Researcher: The target is a DUF1858 domain-containing protein from Bacillota, possibly just one domain of it: MAFSLDSKVKDILKNPEAAAVLDKYSPDASKNPQMKLVGGLTLRKLASFPQSAFLKPHLEELEKELQAIE

The starting binder is this nanobody: QWQLVESGGGLVQAGGSLRLSCTASGFTVSTYDMGWYRQTAGNEREWVAFILSDGGIYYADSVKGRFTISRDNAKNTVYLQMNSLKPEDTAVYYCATINLSGGSLAGITFYWGQGTPVTVSS

A model of the two together, with the target as the first chain:
């Protein structure tokens, strides 16, 4: 499995399939150039931000979809 | 109007220490997610550390164990204590807020200070 919640955001954004999974749960996230500035965080760390609470109910399914990518 | 002012940068020998300060006006630092970034010429800004509004603290792997981020709410100031400095820590250091307006990663934005230069000589 190529991706998980412990993948860095920059690595998710570089892969079109992984970016599409992220965009499913946060529409247009991959299109915001400011996302590069949190690229060094893992997705798990970014989701722990208080203002990212919208992601928390989806983390289990998000990780399953990321892990399904070769 | 929001303002972030960094200070405390300078020239230091490898192995030395510096403490950077970031004083905010126009908002209260404890209610926002705050962070430090650094930038070398010709490169993108690199994340260093965050202190979140709920008190969560995170570091880039390259600085873990050497740098400590903290907050003094009475002074409306965020600090970065930099110990065991290496020449590769040479950069302009920027204080920033992260704002996830609308509860969406598509809405992430940053507000920046003007930067404070740090040079670590070998």
């Amino acid at each position: 499995m190529a991706f998980s919640l412990d993948s860095k955001v920059k690595d998710i954004l570089k892969n079109p399939e992984a970016a599409a999974v992220l965009d499913k749960y946060s529409p247009d996230a991959s299109k915001n150039p400011q996302m590069k500035l949190v690229g060094g965080l893992t997705l798990r760390k970014l989701a722990s931000f208080p203002q990212s609470a919208f992601l928390k109910p989806h983390l289990e399914e998000l990780e399953k979809e990321l892990q399904a990518i070769e | 109007q929001w303002q972030l002012v960094e200070s405390g940068g300078g020239l230091v020998q490898a192995g030395g220490s510096l403490r950077l300060s970031c004083t905010a006006s126009g908002f209260t630092v404890s209610t926002y997610d705050m962070g430090w970034y650094r930038q070398t010429a010709g490169n993108e800004r690199e994340w260093v550390a965050f202190i979140l509004s709920d008190g969560g603290i995170y570091y880039a792997d390259s600085v873990k164990g050497r740098f400590t981020i903290s907050r003094d709410n009475a002074k409306n100031t965020v600090y970065l204590q930099m110990n065991s400095l290496k020449p590769e820590d040479t950069a302009v250091y920027y204080c920033a807020t992260i704002n996830l307006s609308g509860g969406s990663l598509a809405g992430i934005t940053f507000y920046w200070g003007q930067g404070t230069p740090v040079t670590v000589s070998s």

Where do they meet?

Modeller: All structures and effects here come from a model's assessment of the interface, not from measurement. Numbering is sequential along each chain, without an antibody scheme. The binder's CDR3 loop places Leu105 among the target's Leu22, Ala29, Met35, Leu46 and Phe54, and its backbone hydrogen-bonds to target Ser26, Asn32 and Gln51. CDR2 covers target Leu41, Phe49 and Pro50, while the binder's Tyr37, Phe110 and Trp112 gather around target Leu37.

Researcher: Take that as the working design. Tell me if S104W compromises binding.

Modeller: No, predicted binding is about the same. The binder's Ser104, in CDR3, only grazes the target. Tryptophan lies against target Leu22, Ser26, Phe54 and Leu55 and hydrogen-bonds to Ser52, but the binder's Leu105 and Tyr58 lose contacts, which may cancel the benefit. Serine stays.

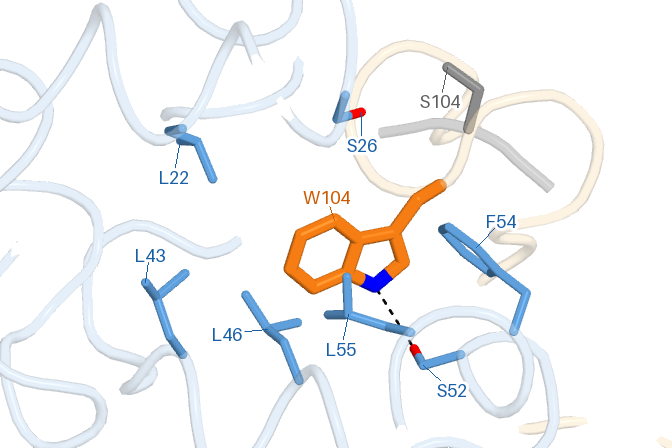
S104W near target Leu22, Ser52, Phe54 and Leu55, with the old side chain gray, the new one orange and target residues blue. Here and below, any dashes link polar atoms that lie close in one sampled model; a bond that most other predictions lack is treated as absent in the text.

Researcher: Tag the F110W variant as better, worse or a tie.

Modeller: Worse, by prediction. Phe110 in CDR3 rests on target Gln34 and Leu37. The tryptophan variant cannot be placed reliably, so crowding by its larger ring is only a guess. The swap is dropped.

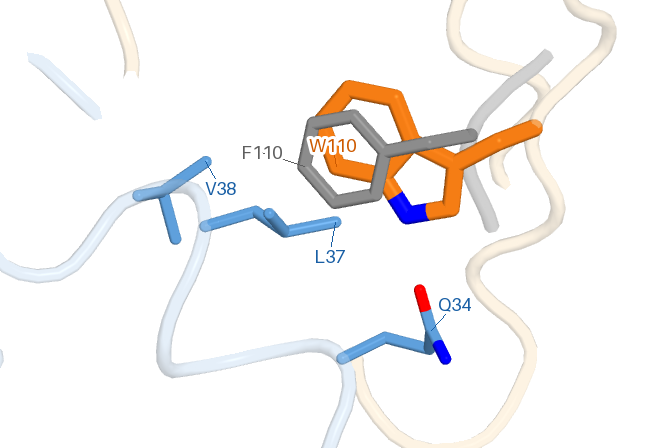
F110W beside target Gln34, Leu37 and Val38.

Researcher: Briefly: N99Q and binding?

Modeller: No real effect is predicted. Asn99 in CDR3 just brushes target Gln51, and the longer glutamine finds no stable partner. Neither amide seems to contribute much, and the working design is unchanged.

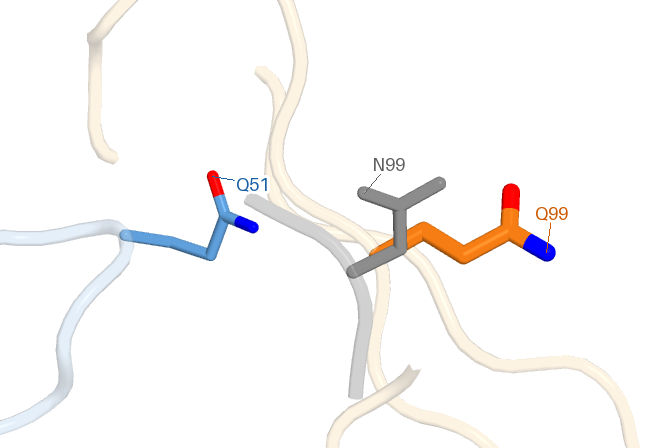
N99Q with target Gln51.

Researcher: For the L105F variant, which way does binding move, if at all?

Modeller: Sharply upward in the prediction. Phenylalanine keeps leucine's contacts in the target's hydrophobic pocket, along with the backbone hydrogen bonds to Ser26 and Asn32, and also reaches Leu55. The larger, flat side chain probably fills the space better. Nearby, binder Ser104 gains a hydrogen bond to target Ser26, though binder Ile108 loses its packing. This variant becomes the working design.

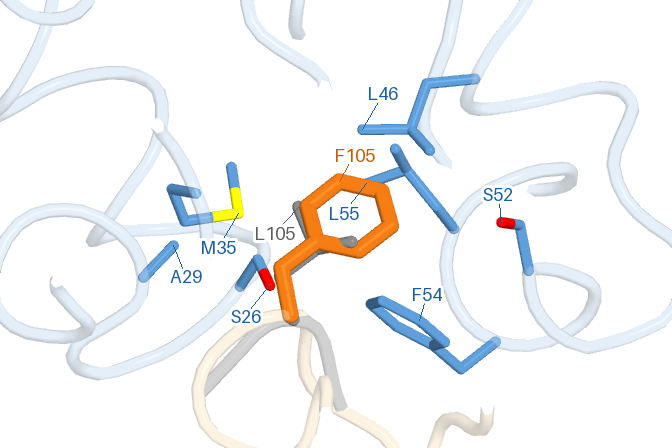
L105F among target Met35, Leu46, Phe54 and Leu55.

Researcher: What's the likely effect of S53F?

Modeller: A loss in predicted binding. Ser53 in CDR2 hardly reaches target Pro50, whereas phenylalanine sits against it. That added contact doesn't explain the loss, and serine is retained.

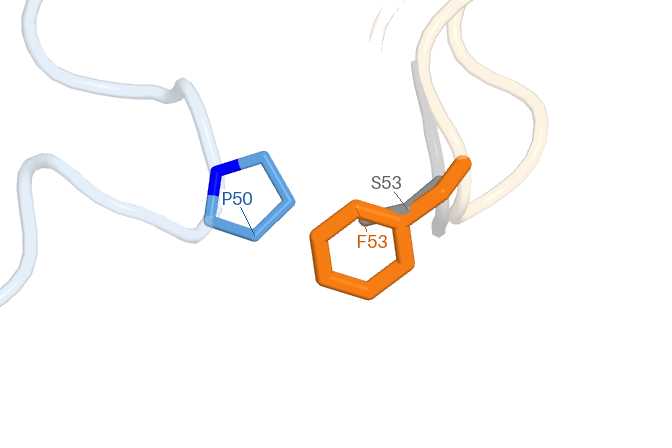
S53F next to target Pro50.

Researcher: Does D54R compromise binding?

Modeller: No, modelled binding holds level. Aspartate and arginine at this CDR2 position both lean on target Pro50, and neither forms a salt bridge with the target, so charge seems to matter little here. Asp54 stays.

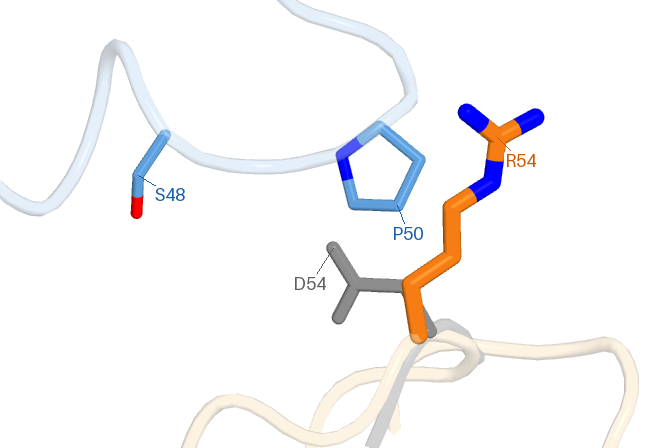
D54R with target Ser48 and Pro50.

Researcher: Better, worse or a tie for N99T?

Modeller: Better, as computed, and the swap joins the working design. Threonine skims target Gln51 just as asparagine does, so direct contact doesn't account for the gain. Its branched side chain may help shape CDR3: binder Ser104 now settles against target Ser26, while binder Phe105 trades packing on Ser26 for Ser52.

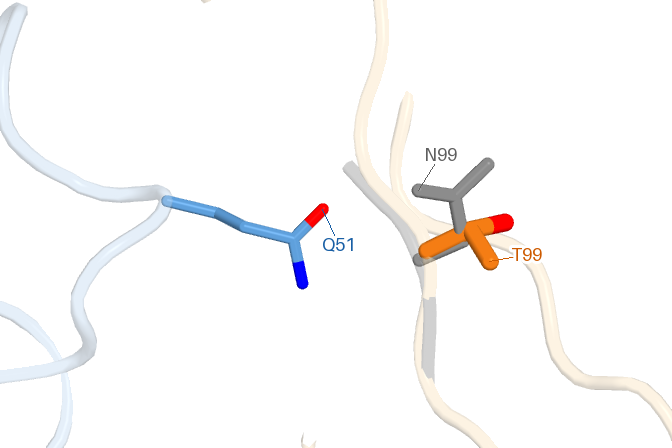
N99T near target Gln51.

Researcher: Give me the direction of any change with S104D.

Modeller: Downward: predicted binding deteriorates. In the working design, Ser104 hydrogen-bonds to target Ser26 and the backbone of Pro27. Aspartate loses both bonds and touches target Phe54 instead. A plausible cause is that its carboxylate cannot donate a hydrogen bond as serine's hydroxyl can. Serine remains.

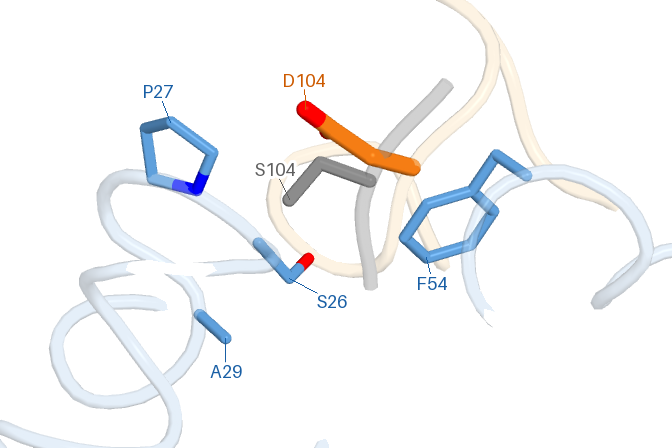
S104D beside target Ser26, Pro27 and Phe54.

Researcher: What should I expect from G107F?

Modeller: Likely no real change in modelled binding. Glycine and phenylalanine at this CDR3 position both make only glancing contact with target Asn32. The ring apparently finds no surface to cover, and it isn't adopted.

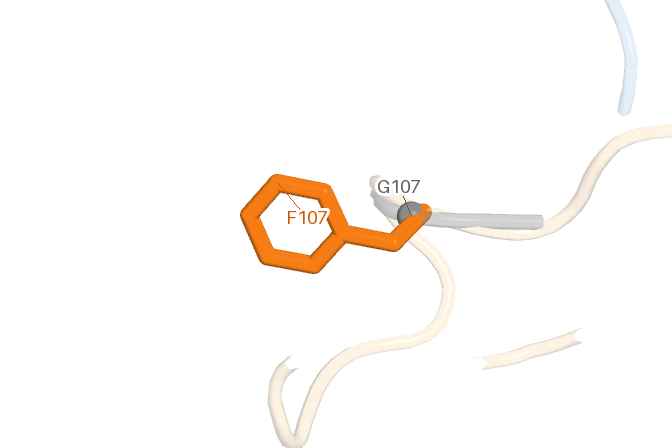
G107F, with no target residue near enough to be drawn.

Researcher: Tell me whether F105L compromises binding.

Modeller: Yes, predicted binding falls a long way. Going back to leucine preserves the backbone hydrogen bonds but gives up target Leu22, Ser52 and Leu55. This supports the idea that the pocket needs a larger side chain, even with binder Thr99 present. Phe105 is kept.

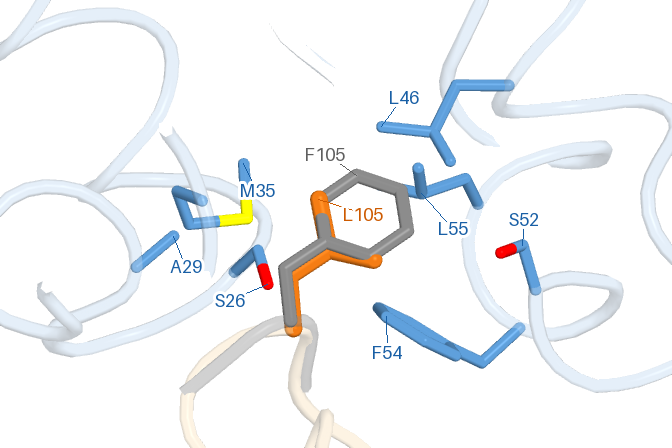
F105L among target Met35, Leu46, Ser52 and Leu55.

Researcher: How would you tag F105P: better, worse or tie?

Modeller: Far worse in the prediction, so it is set aside. Proline still touches target Met35, Leu46 and Leu55, but misses the rest of the pocket, and this position's backbone bonds to target Ser26 and Asn32 vanish. Proline has no backbone NH and restricts loop geometry, so it probably harms both anchoring and filling.

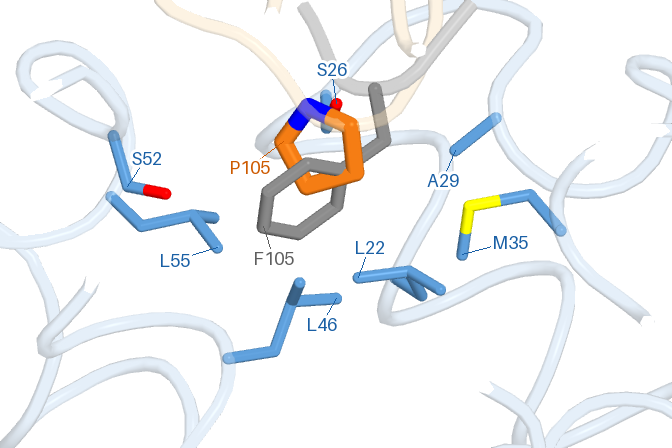
F105P with target Ser26, Met35, Leu46 and Leu55.

Researcher: In short, F110L and binding?

Modeller: The swap is predicted to impair it. Leucine holds on to target Leu37 but loses phenylalanine's contact with Gln34. Since tryptophan also fares worse, this spot seems to suit phenylalanine's particular size and shape, and Phe110 stays.

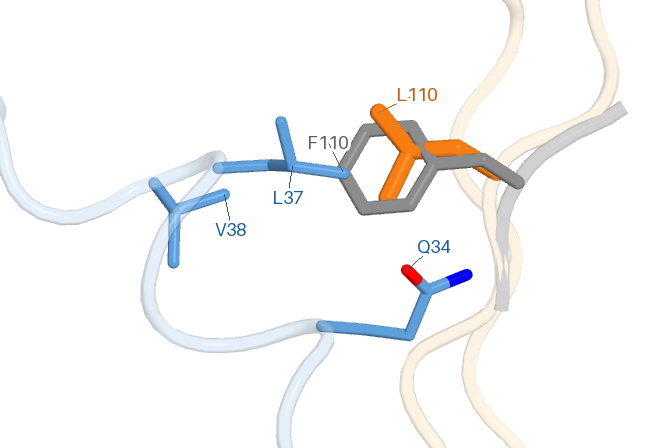
F110L beside target Gln34, Leu37 and Val38.

Researcher: In which direction, if any, does S104G move binding?

Modeller: Downward, according to the model. Glycine lacks the hydroxyl, loses the bonds to target Ser26 and Pro27, and may loosen the loop. Like aspartate, it argues for keeping Ser104. Tryptophan's tie comes in a design where serine lacks those bonds, and it brings packing of its own.

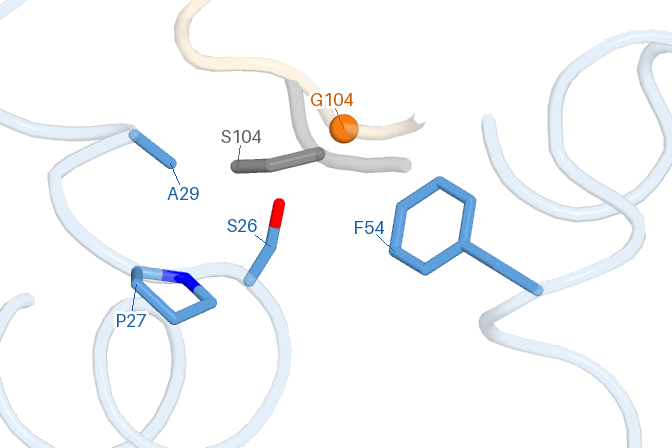
S104G near target Ser26, Pro27 and Phe54.

Researcher: What is F105S likely to do?

Modeller: Cause a large loss in predicted binding. No dependable bound arrangement emerges, so there are no new contacts to compare. Presumably a small polar serine cannot replace a ring that spans the pocket from target Leu22 to Leu55. The working design stands.

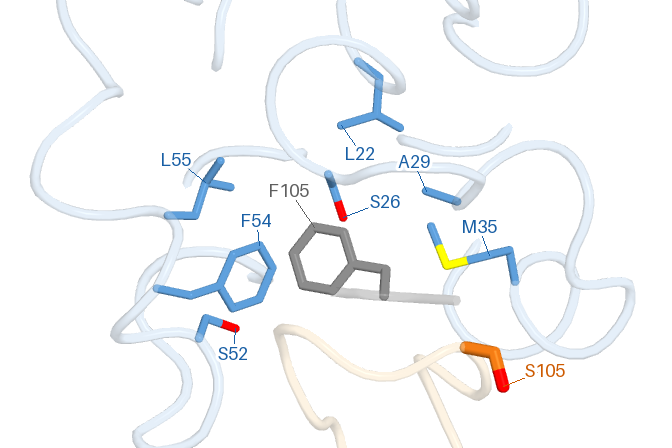
F105S laid onto the earlier design's pose, among target Leu22, Met35, Phe54 and Leu55.

Researcher: Is binding compromised by L100I?

Modeller: No, it is predicted to be much stronger. In the working design, Leu100 of CDR3 contacts target Gln51 and bonds to it through the backbone. Isoleucine keeps both interactions and adds target Phe49, which binder Ile98 now meets too. Branching closer to the backbone may seat this stretch more snugly against that ring. The swap is carried forward.

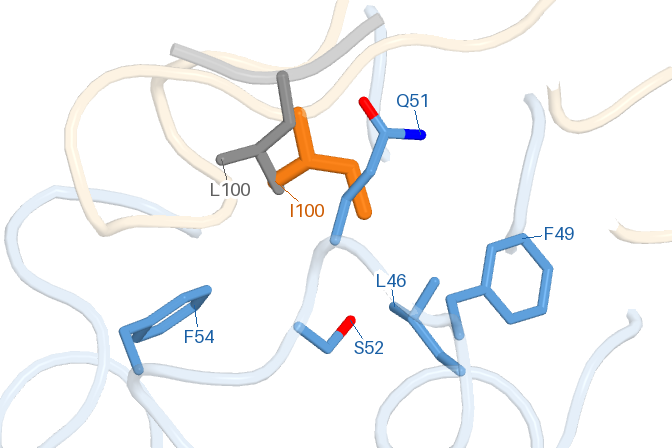
L100I with target Phe49 and Gln51.

Researcher: Is the F105H variant better, worse or tied?

Modeller: Far worse, as modelled. Histidine keeps the backbone bonds and adds hydrogen bonds to target Ser26 and Ser52, yet loses Leu22, Ala29 and Leu55. Binder Tyr58 and Ile98 also come away from target Phe49. New polar bonds apparently don't repay the lost hydrophobic contact, so phenylalanine stays.

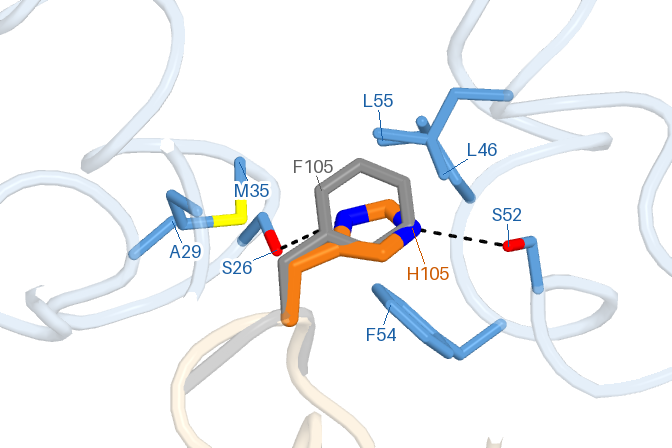
F105H among target Ser26, Met35, Ser52 and Phe54.

Researcher: Briefly, what does F105Y do to binding?

Modeller: Little or nothing, by prediction. Tyrosine loses target Leu22 and Ala29 but keeps Met35, Leu46, Phe54, Leu55 and the backbone bonds, and it hydrogen-bonds to Ser52. Its six-membered ring probably fills the pocket well enough. Binder Ile100 loses target Phe49 with no net cost, so that contact may not fully explain isoleucine's advantage. The working design keeps Phe105.

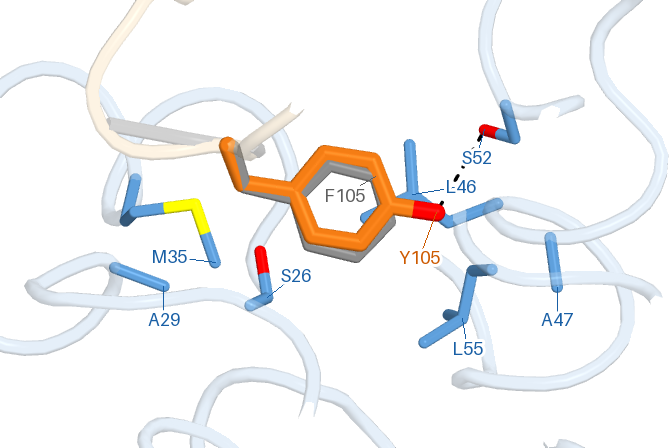
F105Y among target Met35, Leu46, Ser52 and Leu55.

Researcher: Which design ranks highest overall?

Modeller: The one carrying N99T, L100I and L105F. Its predicted binding is far better than the starting design's, and its interface is modelled with confidence: QWQLVESGGGLVQAGGSLRLSCTASGFTVSTYDMGWYRQTAGNEREWVAFILSDGGIYYADSVKGRFTISRDNAKNTVYLQMNSLKPEDTAVYYCATITISGGSFAGITFYWGQGTPVTVSS

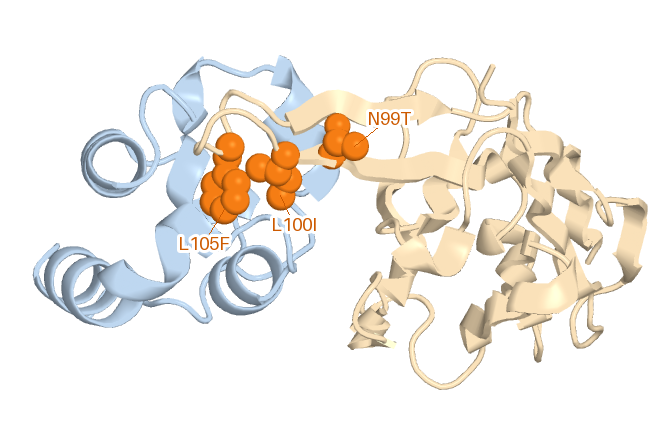
The whole final complex, with the target pale blue, the binder pale orange and side chains that differ from the start as orange spheres.

Researcher: So what does this target want from a binder?

Modeller: Above all, the predictions favor a six-membered aromatic ring at binder position 105, phenylalanine or tyrosine, in the pocket lined by target Met35, Leu46, Phe54 and Leu55, with the loop backbone bonded to Ser26 and Asn32. Elsewhere in CDR3 they favor serine at 104 for hydrogen bonds to target Ser26 and Pro27, isoleucine at 100 against target Phe49 and Gln51, and phenylalanine at 110 over target Gln34 and Leu37. Threonine at 99 helps, perhaps indirectly. The binder's Tyr37, Trp47, Phe50, Leu52, Tyr58 and Trp112 supply further, mostly hydrophobic contact, though no variant tests them.

The predictions disfavor leucine, proline, serine or histidine at 105, aspartate or glycine at 104, leucine or tryptophan at 110, and phenylalanine at 53. Reversing the charge at 54 or adding a ring at 107 brings no expected gain. Extra bulk appears to pay where the target has a pocket to receive it and the loop's backbone hydrogen bonds survive.